# An antibody Fv against the cupin of Thioflexithrix psekupsensis

Target cupin: MLLVKGNLFDTPSIPSASEHFEVLLQESGGQIERIISHHYASPPDFWYDSPQSEWVVLLRGQAALEFTDNTNTETILLNSGDYCRIAPRQRHRIAWTAENTLWLAVHFAESSPCD

Starting Fv, numbered sequentially along each chain: VH: QVQLQESGAELVRPGASVKLSCKASGYTFTSYRINWVKQRPGQGLEWIGNINPKNGKTNYNQKFKDKATLTVDKSSNTAYIQLSSPTSEDSAVYYCTRLANSIIYWGQGTTLTVSA VL: DIQLTQSPALMSASPGEKVTMTCSASSSVKVLYWYQQKPRSSPKPWIYLGSNLQSGVPARFSGSGSGTSYSLTISSMEAEDAATYYCQQLGKYYWTFGGGTKLELK

Folding the sequences together gives this model.
């Protein structure tokens, strides 16, 4: 039997102010990806607005996520071990990350808008 | 409804400075940056730079830093691009754009022709 | 600076054919857009974040990919799909466009 094993902490070097995305698993029900961020922020005026729901955990480093509903904007600080759930169509962006920040993100296919 | 209304087509002689305008409506002008994009005939799209209307701060593509000057007039909700010492290489359609969240709005474009 | 390379530069397809074009980035990107442009018209946003269709885009269009490799697919070519398609990335400091793929009706 062939065993498939990896280590999320075996990470490539990346340039400052950048991110690196690696799809670890892609199935019809969703996607798992590893994200490496190094002093990164989302583009000015940009907010993610995805129909998929997402669960994301910060495994190393530190980051701030911003969330908005067009009325209020909230910032959430994440340290190692912190996770958050991002609802479908929930606008969010990366305000900043520390050096050598490691994330694991799980995307779920679709969710009912009435949830 | 968001609109970016650009100025009409321009025909200029080489070396004669030209200023193109982009009048914004349907949103709070100072809330989002204006980006400018160049497209020469039959060619692709090139990002020129952006300007933050709130404070006038700019970022330029290095290729255009000595060619283009971006400004705004908050009282008229209008963004401007000025092209110094135009040559035939500056003959193109110039678009103003506005990114808000995940949506990018485009003006209709202004055709600039620099006659030889 | 991140460079985007689109392939092929020019292609043609008959009605009903499946069409696939690619956008390769010099380093990993996430905020990637596709545009459709017809002659004498401004670029129209078509796909955002690599795979999400803009409002009004026909369901025969799809986007896929992540990181350094993205593609746009038309499941069944229609005459109105003849256009030039551009990819674009939004970075922390700047925007980058690909060189375009011109799709002609055969």
């Amino acid at each position: 039997m062939l065993l498939v094993k990896g280590n999320l902490f075996d990470t490539p070097s990346i340039p400052s102010a950048s991110e690196h995305f690696e799809v670890l698993l892609q199935e019809s029900g969703g996607q798992i990806e590893r994200i490496i961020s190094h002093h990164y922020a989302s583009p000015p005026d940009f907010w993610y607005d995805s129909p998929q729901s997402e669960w994301v955990v910060l495994l190393r480093g530190q980051a701030a996520l911003e969330f908005t509903d067009n009325t209020n904007t909230e910032t959430i600080l994440l340290n190692s071990g912190d996770y958050c759930r991002i609802a479908p169509r929930q606008r969010h962006r990366i305000a900043w990350t520390a050096e050598n920040t490691l994330w694991l993100a799980v995307h779920f296919a679709e969710s009912s808008p009435c949830d | 409804q968001v609109q970016l209304q650009e100025s009409g087509a321009e025909l200029v002689r080489p070396g004669a400075s030209v200023k193109l305008s982009c009048k914004a409506s349907g949103y709070t002008f100072t809330s989002y940056r204006i980006n400018w994009v160049k497209q020469r005939p039959g060619q692709g799209l090139e990002w020129i730079g952006n300007i933050n209307p709130k404070n006038g701060k700019t970022n330029y593509n290095q290729k255009f830093k000595d060619k283009a000057t971006l400004t705004v007039d908050k009282s008229s909700n209008t963004a401007y691009i000025q092209l110094s010492s135009p040559t035939s290489e500056d003959s193109a359609v110039y678009y103003c754009t506005r990114l808000a969240n995940s949506i990018i709005y485009w003006g209709q474009g202004t055709t600039l022709t620099v006659s030889a | 600076d991140i460079q985007l390379t689109q392939s092929p530069a020019l292609m043609s397809a008959s009605p009903g054919e499946k069409v696939t074009m690619t956008c390769s980035a010099s380093s990993s990107v996430k905020v990637l857009y596709w545009y459709q442009q017809k002659p004498r018209s401004s670029p129209k946003p078509w796909i955002y974040l690599g795979s999400n269709l803009q409002s009004g885009v026909p369901a025969r269009f799809s986007g896929s990919g992540s990181g350094t490799s993205y593609s746009l697919t038309i499941s069944s070519m229609e005459a109105e799909d003849a256009a030039t398609y551009y990819c674009q990335q939004l970075g922390k400091y700047y925007w980058t466009f690909g060189g375009g793929t011109k799709l002609e009706l055969k």

Every structure and binding outcome here comes from computation, and none has been measured.

## CDR-H3 and the VL contacts

With VH Ser102→Thr in place, predicted binding is much stronger than for the starting design. Both side chains only graze target Phe46, Trp47 and Asp49, although VL Lys92 gains a contact with target Ala17. Threonine's branch may steady CDR-H3, but the contacts do not explain so large a gain. This becomes the current lead.

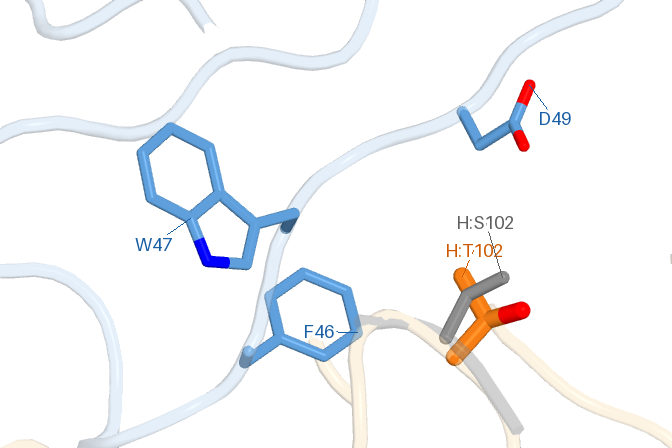
VH Ser102→Thr beside target Phe46, Trp47 and Asp49, with the old side chain gray, the new one orange and target residues blue. Only one of the repeated predictions is pictured each time, with dashes for its possible hydrogen bonds; a bond that most other predictions lack is treated as absent in the text.

VL Ser28→Ala/Tyr33→Lys/Asn52→Leu is predicted to be highly detrimental, and the variant cannot be placed reliably on the target. In the lead, Ser28 touches target His20 and hydrogen-bonds to the Phe21 backbone, Tyr33 rests against target Phe46, and Asn52 skims target Pro51. Losing a hydroxyl and putting a charge beside a phenyl ring could both hurt, but their effects are not separated.

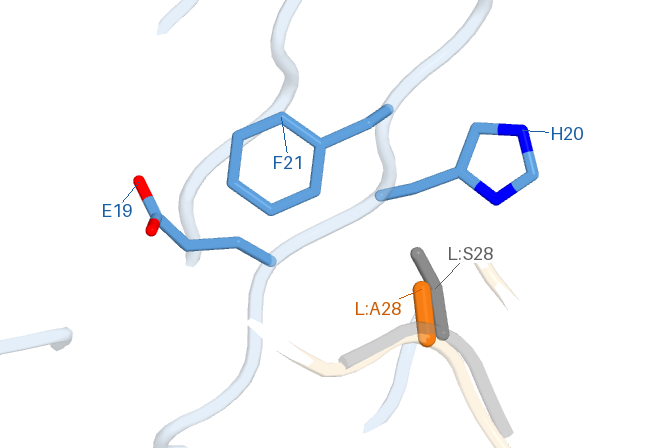
VL Ser28→Ala, laid onto the earlier pose, with target Glu19, His20 and Phe21.

The computed outcome for VL Asn52→Arg, against the current lead, is a loss. Arginine reaches target Pro51 better than asparagine does, but brings its positive charge near target Arg89, and VL Lys92 loses target Ala17. Repulsion with no offsetting salt bridge is a plausible cause.

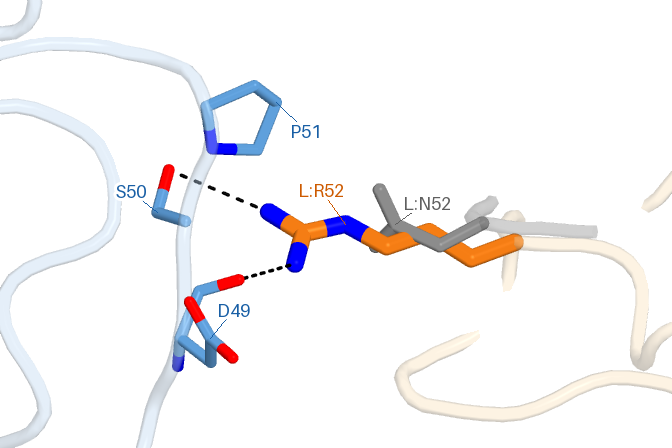
VL Asn52→Arg with target Asp49, Ser50 and Pro51.

Given VH Leu99→Phe, the variant is expected to fall far short of the current lead. Leucine in this CDR-H3 position fits against target Asp45 and Phe46, whereas phenylalanine yields no dependable model of the complex. A larger, rigid ring may not fit the space.

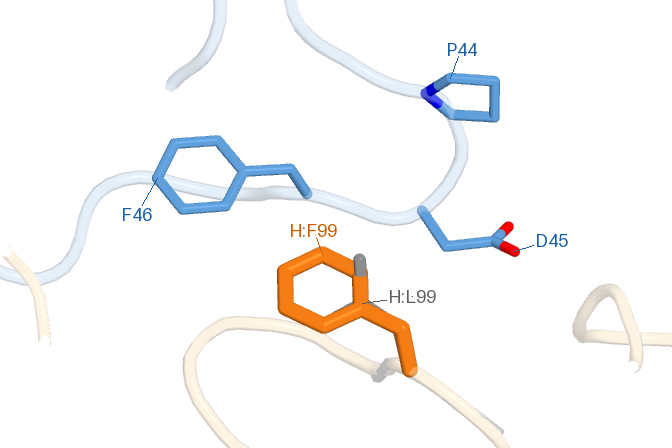
VH Leu99→Phe with target Pro44, Asp45 and Phe46.

## CDR-L3 and CDR-L2

Relative to the current lead, VL Gly91→Lys is predicted to bind far worse. The glycine lies at the edge of contact with target Pro43 and Pro44, and with lysine the binding mode becomes uncertain. CDR-L3 may lack room for a long side chain here, or need glycine's backbone freedom.

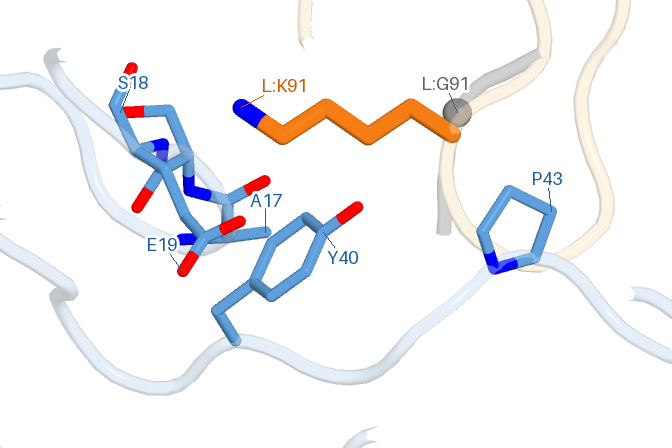
VL Gly91→Lys, laid onto the earlier pose, with target Glu19, Tyr40 and Pro43.

With VL Lys92→Pro, the modelled hold on the target stays about the same, and the lead is retained. Lysine touches target Ala17, Tyr40 and Ala41 and hydrogen-bonds to the His39 backbone. Proline keeps only Tyr40 and Ala41, which suggests that the charge and hydrogen bond are dispensable.

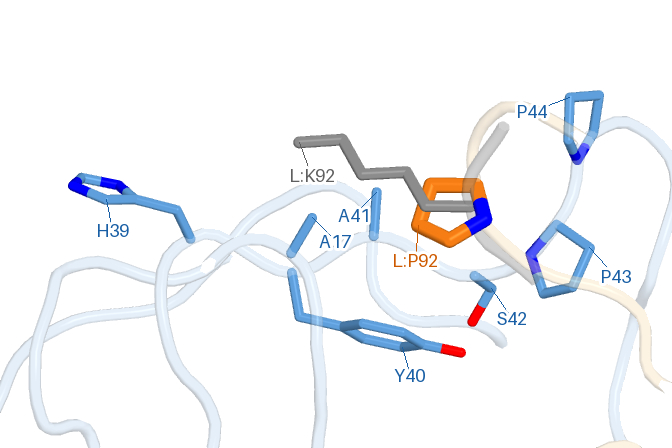
VL Lys92→Pro with target Ala17, His39, Tyr40 and Ala41.

With VL Leu49→Phe in place, predicted binding is much weaker than for the current lead. Both residues sit against target Phe46 and Tyr48, and the only contact lost is between VL Lys92 and target Ala17. That does little to explain the drop, though leucine may simply fit these rings better.

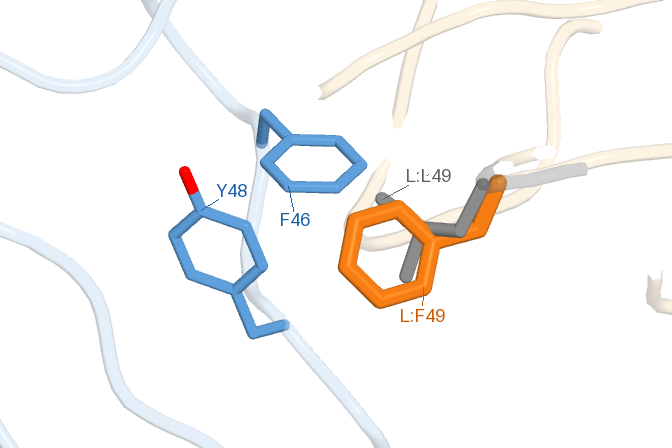
VL Leu49→Phe with target Phe46 and Tyr48.

## Around the target's Pro43–Tyr48 loop

VH Asn101→Tyr is predicted to be beneficial and becomes the current lead. Asparagine forms backbone-to-backbone hydrogen bonds with target Asp45 and Trp47 and touches target Trp47 and Arg91. Tyrosine keeps all this and extends to target Asn70, adding contact and a hydrogen bond. The gain probably reflects extra surface covered without disturbing the backbone pairing.

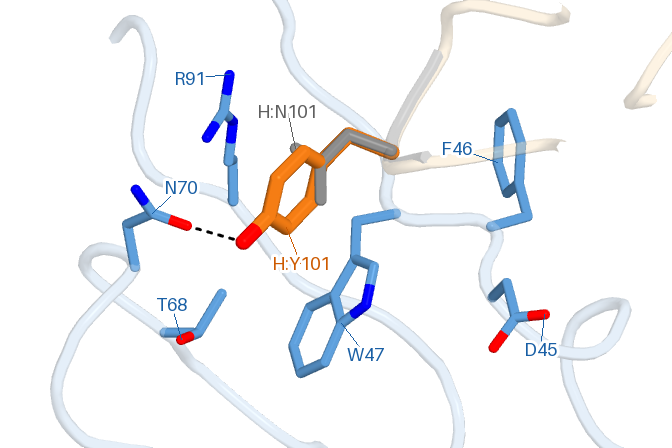
VH Asn101→Tyr with target Asp45, Trp47, Asn70 and Arg91.

The computed outcome for VL Val31→Tyr is a large loss against the current lead. Valine nestles among target Pro43, Phe46 and Tyr48. Tyrosine adds target Tyr40 and hydrogen bonds to Ser42 and Tyr48, but the Fv shifts. VL Ser28 loses target His20 and Phe21, and VL Lys30 loses its salt bridge to target Glu33. The ring seems to gain local contacts by displacing the rest of CDR-L1.

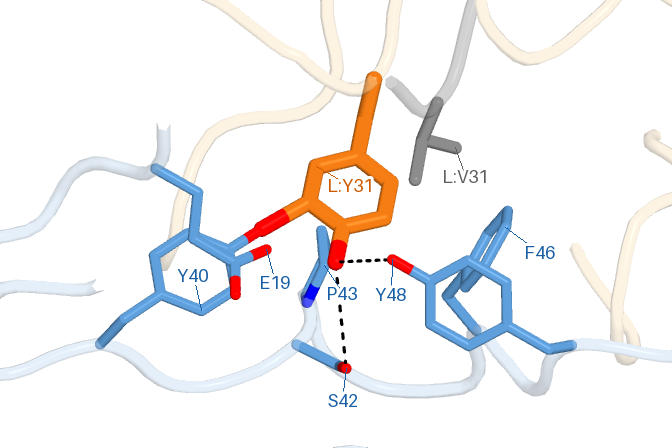
VL Val31→Tyr with target Tyr40, Ser42, Pro43, Phe46 and Tyr48.

Given VH Arg33→Ile, binding is expected to fall far below that of the current lead, and no reliable placement emerges. This CDR-H1 arginine lies against target Pro44 and Asp45, engaging the aspartate through both a salt bridge and a backbone hydrogen bond. Isoleucine lacks the charge, and its branched shape may also disturb the backbone contact.

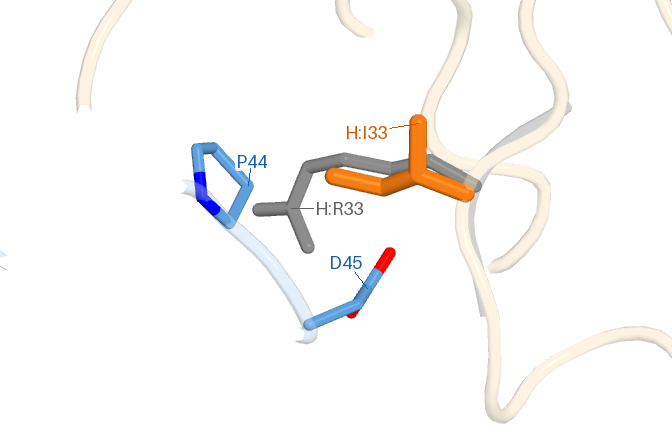
VH Arg33→Ile, laid onto the earlier pose, with target Pro44 and Asp45.

Relative to the current lead, VL Leu90→Glu/Gly91→His/Tyr93→Asp is predicted to bind far worse, with its orientation unresolved. In the lead, Leu90 meets target Pro43, Gly91 skirts Pro43 and Pro44, and Tyr93 covers target Ala17. Acids are poor partners for these nonpolar residues and histidine may crowd the prolines, but no one substitution can be blamed.

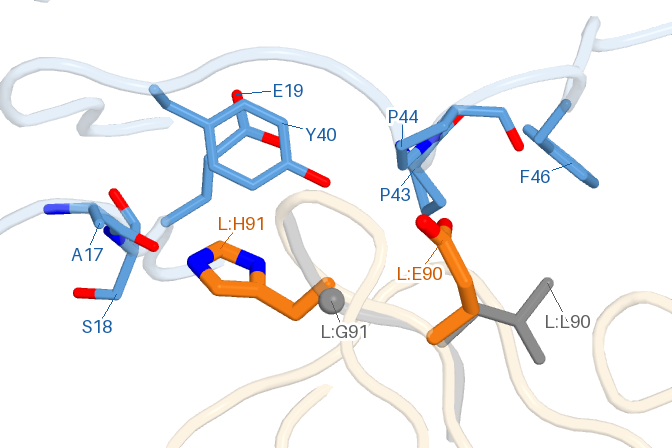
VL Leu90→Glu/Gly91→His, laid onto the earlier pose, with target Ala17, Pro43 and Pro44.

## CDR-L1, CDR-L2 and the heavy-chain loops

With VL Ser28→Gln/Lys30→Arg/Asn52→Arg, the modelled hold on the target tightens, and all three substitutions enter the current lead. Gln28 keeps serine's interactions and adds a hydrogen bond to target His20 and contact with Phe21. Arg30, like lysine, lies along target Phe21 and Tyr48, but bridges to Glu19 as well as Glu33.

At VL position 52, where asparagine had no steady partner, arginine touches target Pro51 and now pairs with Asp49, though it remains near Arg89. VH Thr102 also settles against target Phe46. Since Arg52 alone was unfavorable in an earlier background, the credit belongs to the combination.

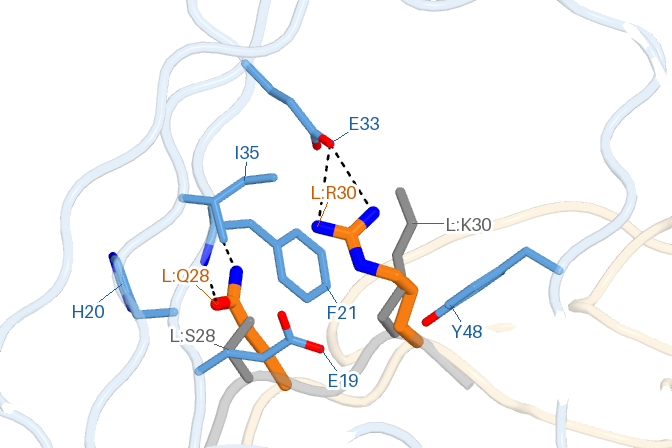
VL Ser28→Gln/Lys30→Arg with target Glu19, His20, Phe21 and Glu33.

With VH Leu99→Phe/Thr102→Asp and VL Lys92→Asn in place, predicted binding is much weaker than for the current lead. Phe99 loses target Phe46, Asp102 puts a negative charge near target Asp49, and Asn92 only brushes lysine's former partners. VH Tyr101 loses its backbone bond to target Asp45, while VL Val31 and Tyr93 lose target Tyr48 and Ala17, respectively. Phe99 is a suspect given its earlier result, but the others may contribute.

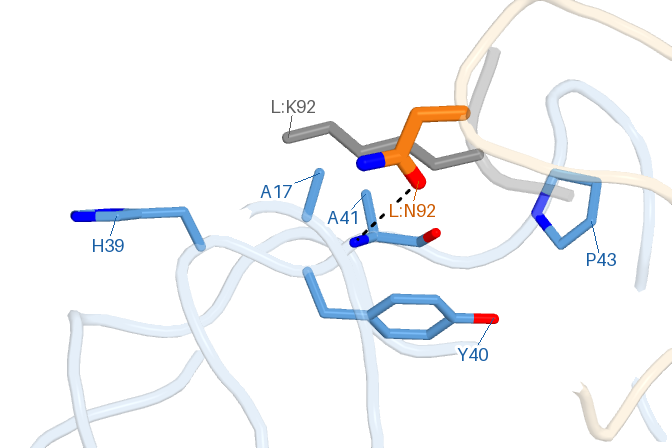
VL Lys92→Asn with target Ala17, His39, Tyr40 and Ala41.

VH Leu99→Phe alone, now on the current lead, is again predicted to be highly detrimental. Leucine's fit against target Asp45 and Phe46 gives way to an uncertain complex. The contacts gained since the first attempt evidently do not compensate.

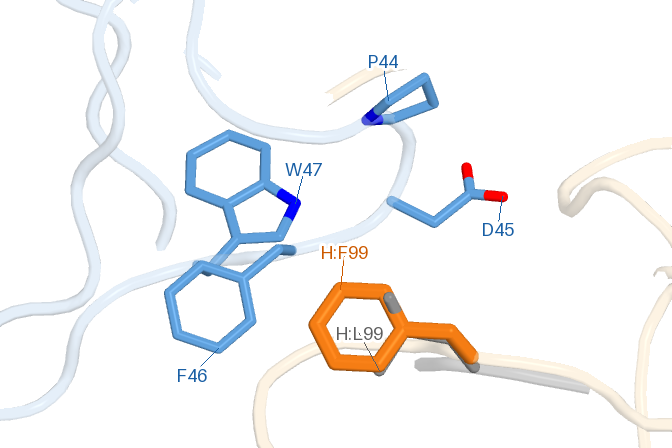
VH Leu99→Phe, laid onto the earlier pose, with target Asp45, Phe46 and Trp47.

The computed outcome for VH Tyr32→Phe/Arg33→Lys with VL Tyr48→Phe is a large loss against the current lead. Phe32 loses tyrosine's contact with target Asp45. Lys33 keeps the salt bridge to Asp45 but gives up the backbone hydrogen bond and target Pro44. VL framework position 48 has no steady partner with either residue, while VL Leu49 and Lys92 lose target Tyr48 and Ala17, respectively. The causes are entangled, but keeping the charge is not enough to rescue this design.

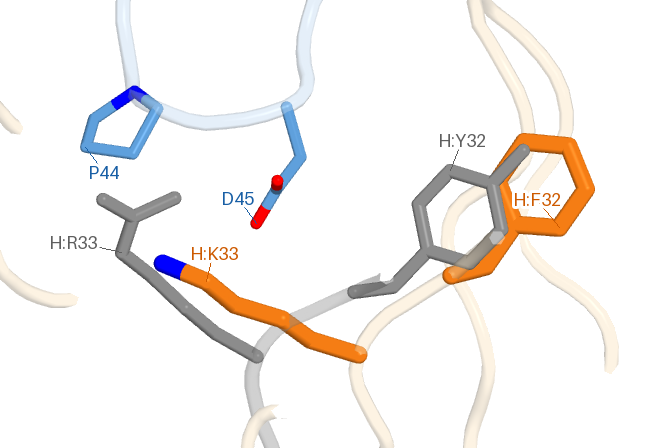
VH Tyr32→Phe/Arg33→Lys with target Pro44 and Asp45.

Given VL Val29→Ile/Arg30→Lys/Arg52→Pro, the variant is expected to fall short of the current lead. Ile29 loses valine's faint contact with target Phe21, Lys30 keeps target Glu33 but drops Glu19, and Pro52 abandons target Asp49 and Pro51. VH Thr102 also leaves target Phe46. The missing salt bridges are a plausible, though not isolated, cause.

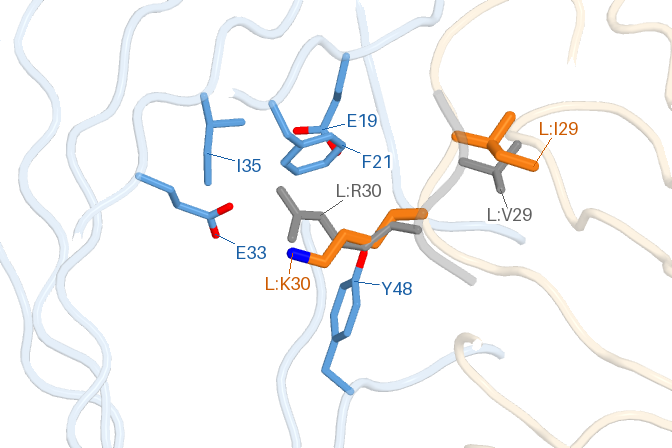
VL Val29→Ile/Arg30→Lys with target Glu19, Phe21 and Glu33.

Relative to the current lead, VH Arg33→Tyr with VL Arg52→Tyr/Lys92→Met is predicted to bind about equally and is not carried forward. VH Tyr33 forfeits the salt bridge but keeps target Pro44 and the backbone bond to Asp45, so these may matter more than charge. Tyr52 trades the target Asp49 bridge and Arg89 repulsion for a hydrogen bond to Ser50, still touching Pro51. Met92 keeps lysine's nonpolar contacts without its hydrogen bond.

Elsewhere, VL Tyr48 bonds to the target Asp49 backbone, while VH Thr102, VL Val31 and VL Tyr93 lose contacts. Gains and losses may be cancelling.

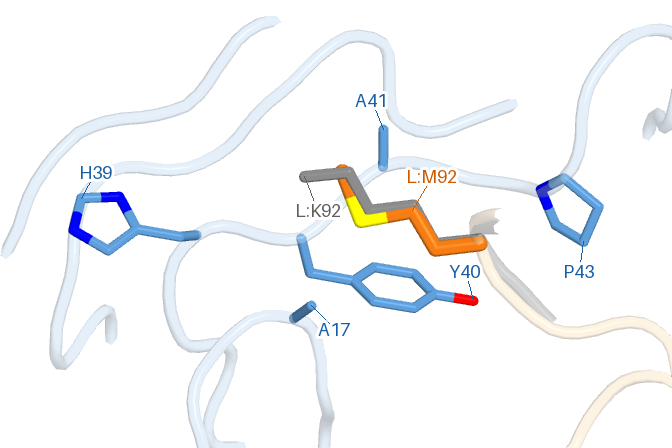
VL Lys92→Met with target Ala17, His39, Tyr40 and Ala41.

With VH Leu99→Glu, the modelled hold on the target loosens sharply, and the Fv finds no trustworthy position. An acid replaces the leucine that lay against target Asp45 and Phe46, probably repelling the former and suiting the latter poorly. Together with the phenylalanine results, this suggests that both size and nonpolar character matter here.

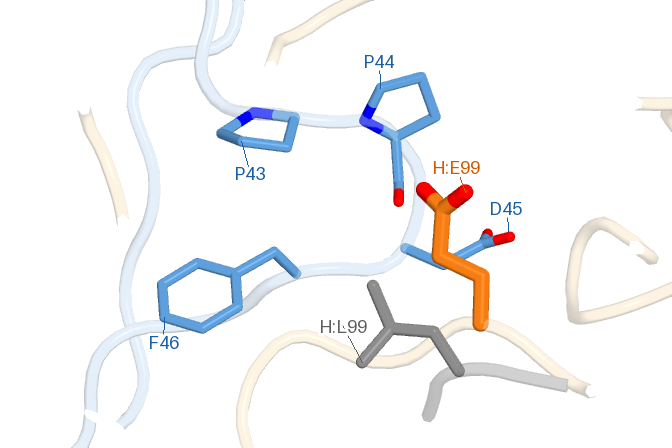
VH Leu99→Glu, laid onto the earlier pose, with target Pro44, Asp45 and Phe46.

## The interface as a whole

The best design carries VH Asn101→Tyr/Ser102→Thr and VL Ser28→Gln/Lys30→Arg/Asn52→Arg. It is predicted to bind far better than the start, with a confidently modelled interface.

Its sequences: VH: QVQLQESGAELVRPGASVKLSCKASGYTFTSYRINWVKQRPGQGLEWIGNINPKNGKTNYNQKFKDKATLTVDKSSNTAYIQLSSPTSEDSAVYYCTRLAYTIIYWGQGTTLTVSA VL: DIQLTQSPALMSASPGEKVTMTCSASSQVRVLYWYQQKPRSSPKPWIYLGSRLQSGVPARFSGSGSGTSYSLTISSMEAEDAATYYCQQLGKYYWTFGGGTKLELK

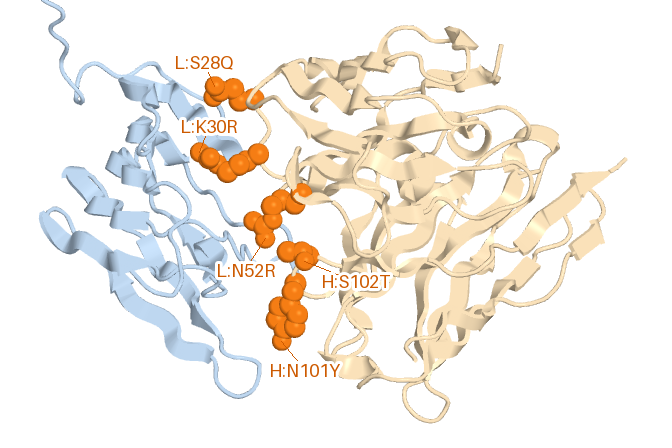
The final complex, with the target pale blue, the binder pale orange and side chains that differ from the start as orange spheres.

The predictions favor a close fit around the target's Pro43–Tyr48 loop. That means modest aliphatic side chains at VH Leu99, VL Val31 and VL Leu49, and glycine at VL 91. VL Tyr33 and Leu90 add nonpolar contact, though neither was tested alone. At VH 33, arginine is supported, and tyrosine is tolerated in one combination; both preserve contact with target Pro44 and the backbone bond to Asp45.

In CDR-H3, the models favor threonine at VH 102 and tyrosine at VH 101, whose backbone pairs with target Asp45 and Trp47. Its side chain covers target Trp47 and Arg91, although the Asn70 bond is absent from the final model.

At the edges, long polar side chains are favored as a set: VL Gln28 for target His20 and Phe21, VL Arg30 for target Glu19 and Glu33, and VL Arg52 where it can reach target Asp49. VL 92 appears permissive if contact with target Tyr40 and Ala41 is kept.

The predictions argue against aromatic rings at VH 99, VL 31 and VL 49, isoleucine at VH 33, lysine at VL 91, acids facing target Asp45, and an unpaired positive charge beside target Arg89.